Researcher: A target arginine stands out at this site, within reach of separate helices of our 79-residue minibinder. The target is a probable inosine/xanthosine triphosphatase from Candidatus Woykebacteria bacterium RBG_13_40_15.

Target sequence: MRVALGSTSPPKIKAVKAAFKKAFSEPVEVVTVKVPSGVSDQPSTDKETYQGAFNRATNARKEAKADFGVGIEGGIHKHDHGVFSNAWIVVLGENEKIGIGTSARFQLPPKVLRLMERGDEMGVVMDKVAGTKNIKLRGGAYSVLSDGKLSRWEAYEQGVLSALMPFLTLEYWD

Starting binder: DELEEEIERLLEEIAKQIGGDPLLILLLAMAVDKIDDEEILIKVLRRMANKDDPEEFQRALMDFIFGGQSPEELAEALS

In silico complex, binder last:
Amino acid sequence: MRVALGSTSPPKIKAVKAAFKKAFSEPVEVVTVKVPSGVSDQPSTDKETYQGAFNRATNARKEAKADFGVGIEGGIHKHDHGVFSNAWIVVLGENEKIGIGTSARFQLPPKVLRLMERGDEMGVVMDKVAGTKNIKLRGGAYSVLSDGKLSRWEAYEQGVLSALMPFLTLEYWD
Amino acid sequence: DELEEEIERLLEEIAKQIGGDPLLILLLAMAVDKIDDEEILIKVLRRMANKDDPEEFQRALMDFIFGGQSPEELAEALS
């Protein structure tokens, strides 16, 4: 099967390859398509983040003439209990069939909310406490905040699998 | 893969440069998460590696993460 990912980002590629290989027994070819999300560069709502993922999936599937299109869009969202981040994942198949999922949603430190509200009024505080940790930054905010216990590609793999549910258990969805 | 190795090298260099400040580390990771194009990411990281002003560094990352700037605009702000 041919899967078009609307991104060239290696953590997203790794996640899509792993999730589709886990979900299907047939060979999977992942092709990448560089597509803009079509929303603001910082989605501030789940609606905007979803729309970005949907646009990436749609454009990738069309451009590559693939069996599936995949879009992964990250965002930061305020909720009653704090400021949170995750990615929305959209999987498009044949006949306009759609699967929708998210990566694990996680809380951002309250100081991030204060930065969002105050802008550049906050001074820089040099603190060397984290300087003794060997955290691979390519694992993203997931890895930084989990002390390396959860990486960005792992969270995206879970999100892609969640979006694949309508294609795996057809008896529940049609 | 050569691009990914260079990205990892630059991130390690920048992390040492900012002295492991927890806030700057988190902002860097959040910015990297937003940049999908590896060529633009390398350009941004190379320019960050040449900065020696933590306040300018933090402001550029904040404008990018929360201010609606594109990755290209971040690269220009760092030049």

Modeller: That is R138, paired with binder E4 and E38. Elsewhere, leucines on the binder's second helix cover a hydrophobic patch, while its D33 and D36 meet basic side chains. All structures and binding effects here are computed, with no experimental test behind them. Each candidate is compared with the template, the best design so far.

Researcher: How does D to E at position 36 compare with the template?

Modeller: It probably underperforms. In a binder loop, D36 hydrogen-bonds to target S7 and forms salt bridges with K12 and R56. Glutamate keeps the hydrogen bond and K12 but loses R56. The charge is the same, so the extra length likely fits poorly.

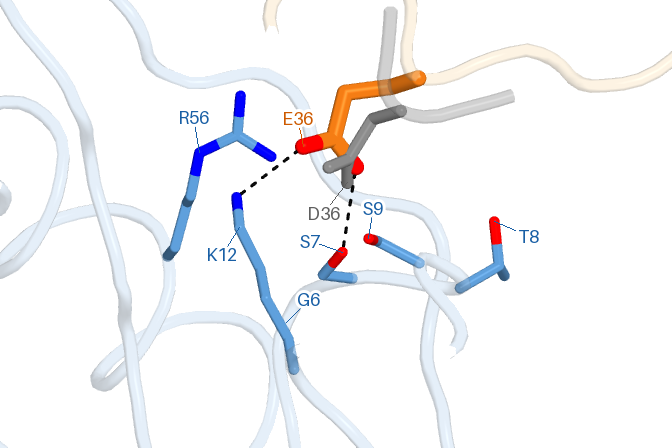
D to E at position 36, old side chain gray and new orange, with target residues including S7, K12 and R56 in blue. Each close-up shows one of several predicted models, with close polar atoms joined by dashes; some don't hold up in repeat predictions, and the text doesn't count them.

Researcher: What's the binding verdict on L to Q at position 11, V to A at 32, E to A at 38 and Q to G at 69?

Modeller: No real change is predicted. Position 38, in the third helix, trades target P10 and R138 for a backbone hydrogen bond to T8. Binder E8 picks up R138, and G69 bonds to target Q42, so gains may offset losses.

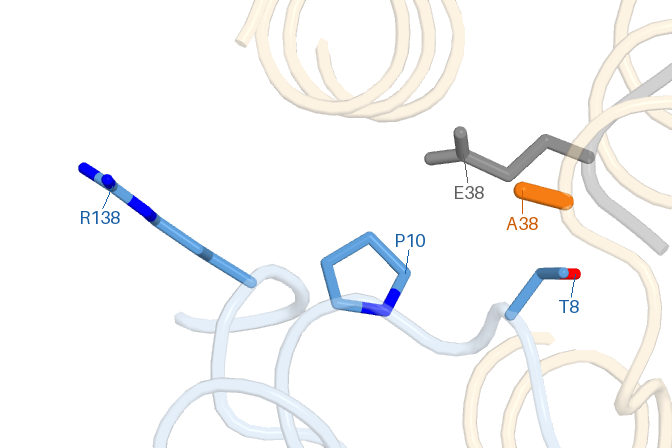
E to A at position 38, with target T8, P10 and R138.

Researcher: And the verdict on A to M at position 15, I to V at 25, D to W at 33 and I to H at 65?

Modeller: Unfavorable, with far weaker predicted binding. Binder D33 had a salt bridge to target R152 and a hydrogen bond to the A141 backbone. A bulky, uncharged tryptophan plausibly disrupts that, but the candidate cannot be placed reliably, and no single mutation can be blamed.

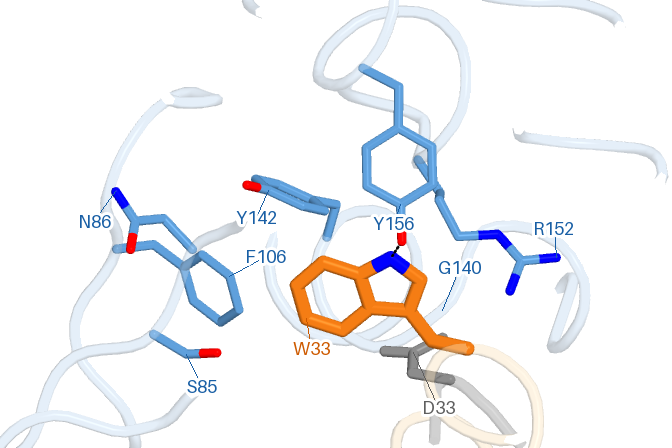
D to W at position 33, with target G140, Y142 and R152.

Researcher: Is the target held more firmly with G to E at position 19, D to I at 21, P to T at 22 and A to L at 29?

Modeller: No, far less firmly in the prediction, and no dependable binding arrangement emerges. Binder A29 sat against target G140, where leucine may not fit. Replacing glycine and proline could also reshape the entry to the second helix.

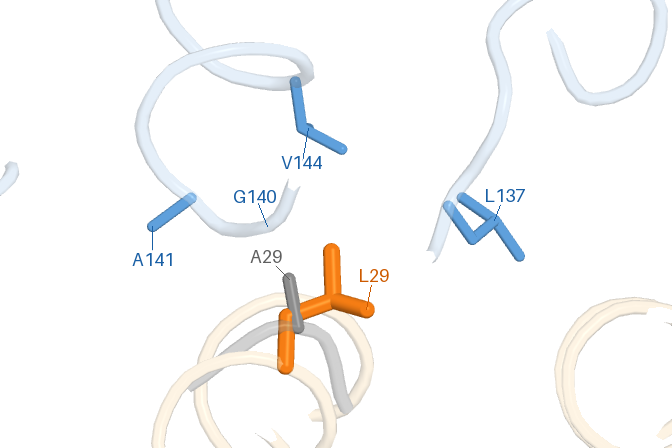
A to L at position 29, with target L137, G140, A141 and V144.

Researcher: Do E to A at position 38, G to S at 67, Q to D at 69 and E to Q at 73 improve or spoil binding?

Modeller: They are expected to do neither. Binder A38 again exchanges target P10 and R138 for T8, while the other mutated positions have little or no contact.

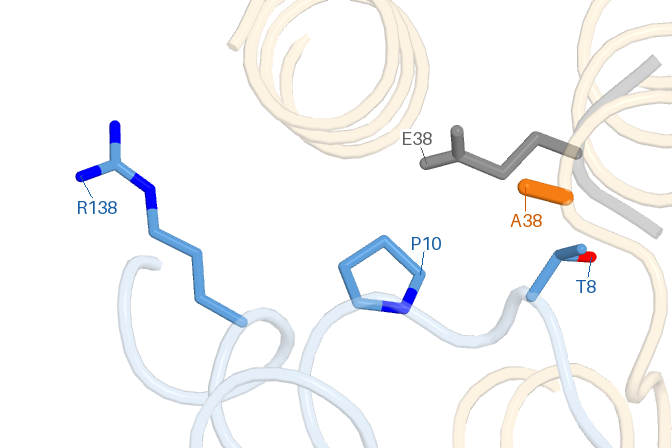
E to A at position 38, beside target T8, P10 and R138.

Researcher: Evaluate E to M at position 55.

Modeller: It probably matches the template. In the fourth helix, E55 rests against target V124, whereas methionine only grazes M122 and V125. That contact seems to matter little.

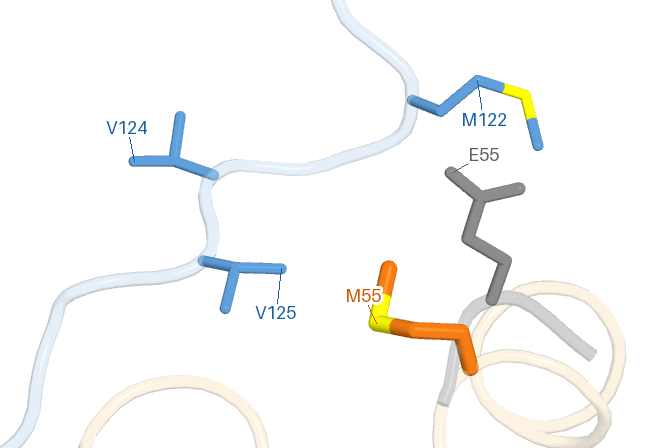
E to M at position 55, with target M122, V124 and V125.

Researcher: What's the binding verdict on L to M at position 26, V to Y at 32, K to N at 34 and F to I at 66?

Modeller: Unfavorable: weaker computed binding. Binder M26 keeps target L145 and gains V112 but loses P109 and A141. Binder I66 loses V112, and N34 lacks the lysine's bond to target D41. New packing of binder Y32 on R138 and G140 apparently cannot compensate, though the individual effects are unresolved.

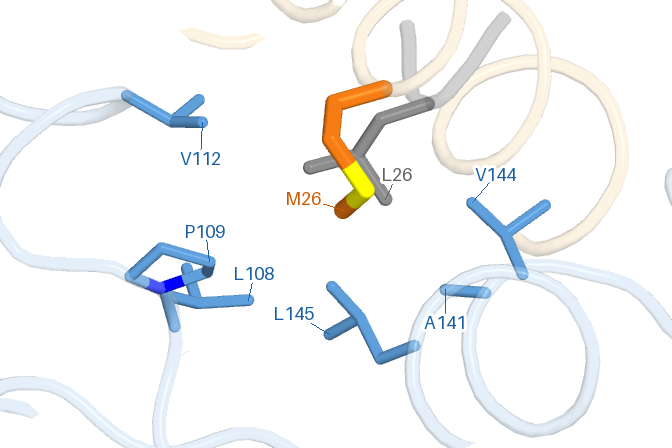
L to M at position 26, with target P109, V112, A141 and L145.

Researcher: What about E to D at position 4?

Modeller: Neutral, with predicted binding unchanged. The shorter acid in the first helix stops packing against target P10 and R138 but keeps the R138 salt bridge, which may suffice.

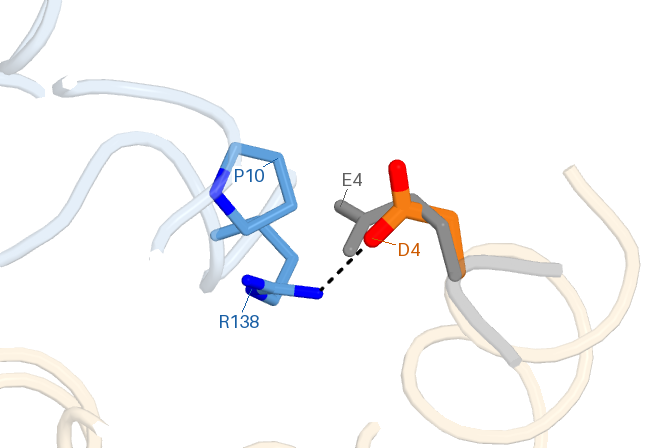
E to D at position 4, with target P10 and R138.

Researcher: Does A to D at position 15 leave the target bound more firmly?

Modeller: No, about as firmly, as modelled. This first-helix alanine only brushes target L137, and aspartate finds no lasting partner, so little seems at stake.

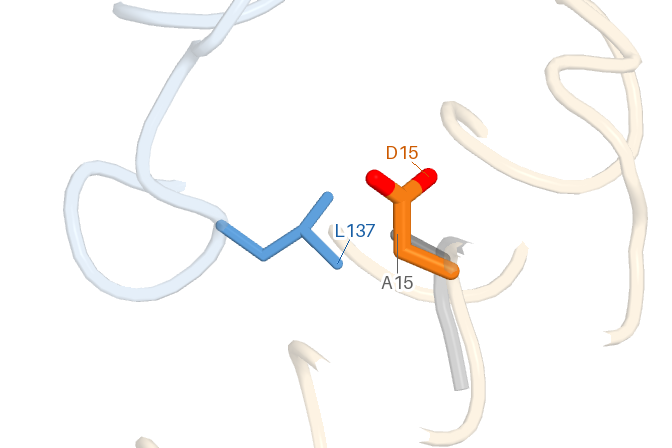
A to D at position 15, with target L137.

Researcher: Do E to Y at position 8, L to Q at 11, G to N at 20 and M to I at 62 help or hurt?

Modeller: They are predicted to improve binding, and this candidate becomes the template. In the first helix, E8 had no stable contact, while Y8 lies against target R138. Aromatic rings suit arginine's flat, charged end, which may outweigh the lost salt bridges from binder E4 and E38. Binder N20 skims the target loop around V129, while Q11 and I62 loosen their contacts with target L137 and L115, respectively. No mutation earns the credit alone.

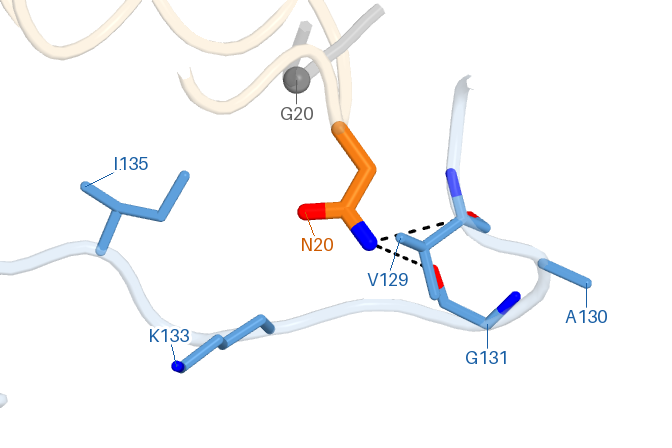
G to N at position 20, with target V129, G131, K133 and I135.

Researcher: How does E to P at position 38 compare with that template?

Modeller: It probably outperforms it, and is carried forward. Packing shifts from target P10 to T8, and binder E12 gains a salt bridge to R138, although contacts with target V144 and D41 drop away. Alanine also reached T8, in mixed candidates without a gain, so proline's rigid backbone may be what helps at the start of this helix.

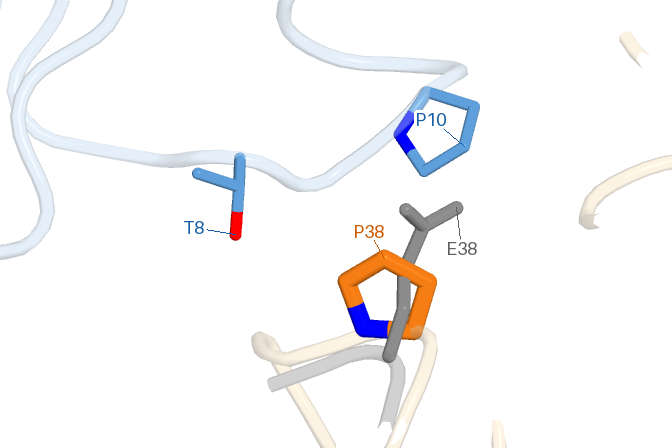
E to P at position 38, with target T8 and P10.

Researcher: What's the binding verdict on V to I at position 44?

Modeller: Indifferent: no real change is expected. Neither side chain at this third-helix position engages the target steadily, and the template keeps valine.

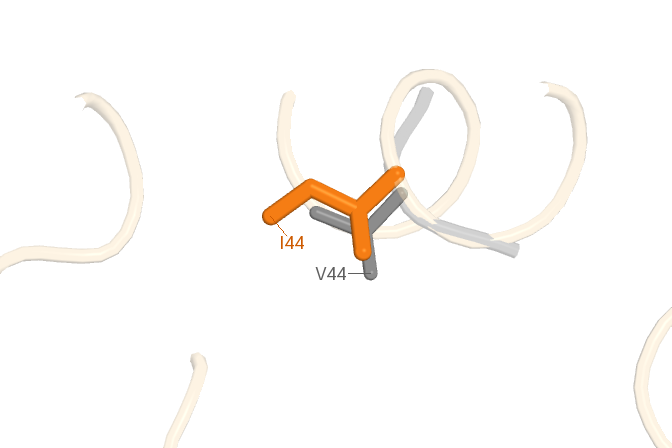
V to I at position 44, with no target residue near enough to draw.

Researcher: And on N to D at position 20, L to F at 23, Q to H at 58 and F to Y at 66?

Modeller: Unfavorable, with much weaker predicted binding. Binder Y66 leaves target V112 and L115 and bonds to E117, H58 moves from target M126 to E121, and binder L27 loses L115. The hydrophobic patch may be less well fitted. Yet binder D20 and F23 both gain contacts, so the contacts do not readily explain so large a drop.

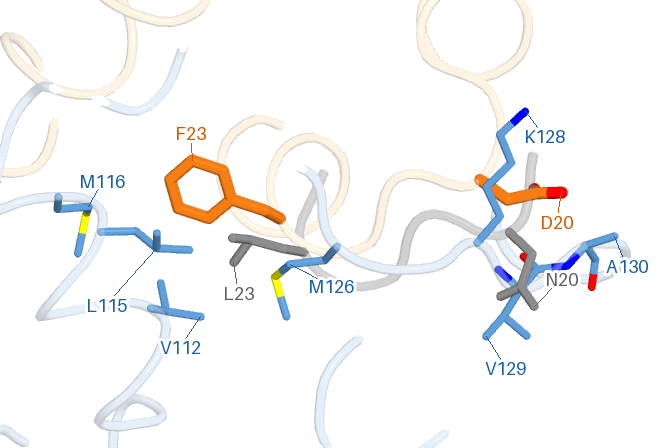
L to F at position 23 and N to D at 20, with target V112, L115, M116, K128 and V129.

Researcher: Is the hold firmer with Y to E at position 8, N to G at 20, L to F at 23 and D to K at 63?

Modeller: No, it is modelled as less firm. Binder E8 forms a salt bridge with target R138, but the tyrosine packing and E12's bridge disappear. Binder G20 hardly reaches target V129, F23 keeps leucine's partners, and K63 makes no lasting contact. Undoing positions 8 and 20 may be responsible, though phenylalanine could contribute.

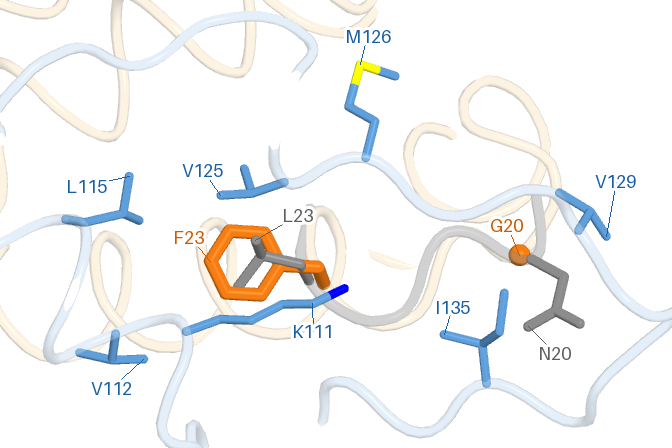
L to F at position 23 and N to G at 20, with target K111, L115 and V129.

Researcher: Does Y to M at position 8 tend to improve or spoil binding?

Modeller: It tends to spoil it in the predictions. Methionine still lies against target R138, but binder E12 loses its salt bridge there. This lone mutation suggests that the aromatic ring offers more than simple contact, perhaps positioning the arginine for E12.

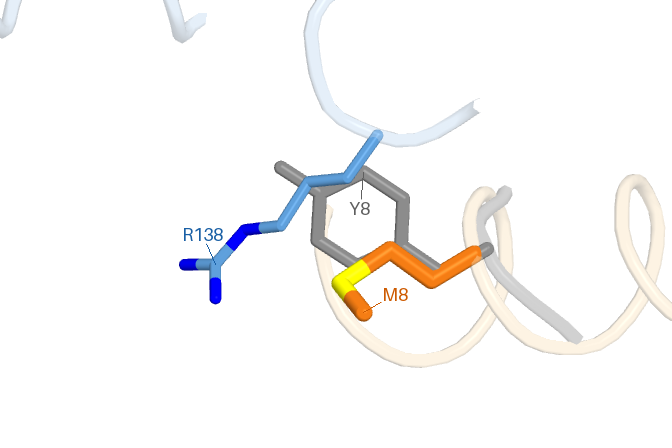
Y to M at position 8, with target R138.

Researcher: Which design is best overall?

Modeller: The one carrying Y8, Q11, N20, P38 and I62. It is predicted to bind far better than the start, with a confidently modelled interface.

Final binder: DELEEEIYRLQEEIAKQIGNDPLLILLLAMAVDKIDDPEILIKVLRRMANKDDPEEFQRALIDFIFGGQSPEELAEALS

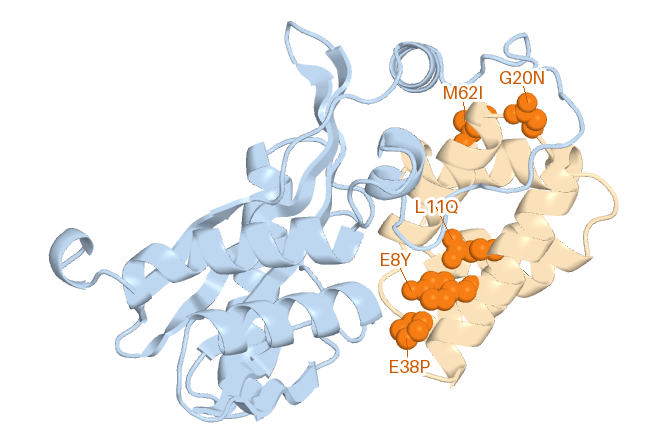
The final complex, with the target pale blue, the binder pale orange and side chains that differ from the start as orange spheres.

Researcher: What does this target want from a binder?

Modeller: The predictions favor tyrosine at binder position 8 and an acid at 12 around target R138, proline at 38 against target T8, and a short acid at 36 between target K12 and R56. The favored design also keeps binder D33 on target R152, while its hydrophobic L23, L26, L27, M30 and F66 cover the patch around target V112, L115 and L145.

Binder positions 4, 15, 44 and 55 tolerate the mutations tried. The predictions argue against glutamate at 36 and methionine at 8. Less certainly, because those mutations come in groups, they discourage bulk at 29 or 33, phenylalanine at 23, and replacing L26 or F66.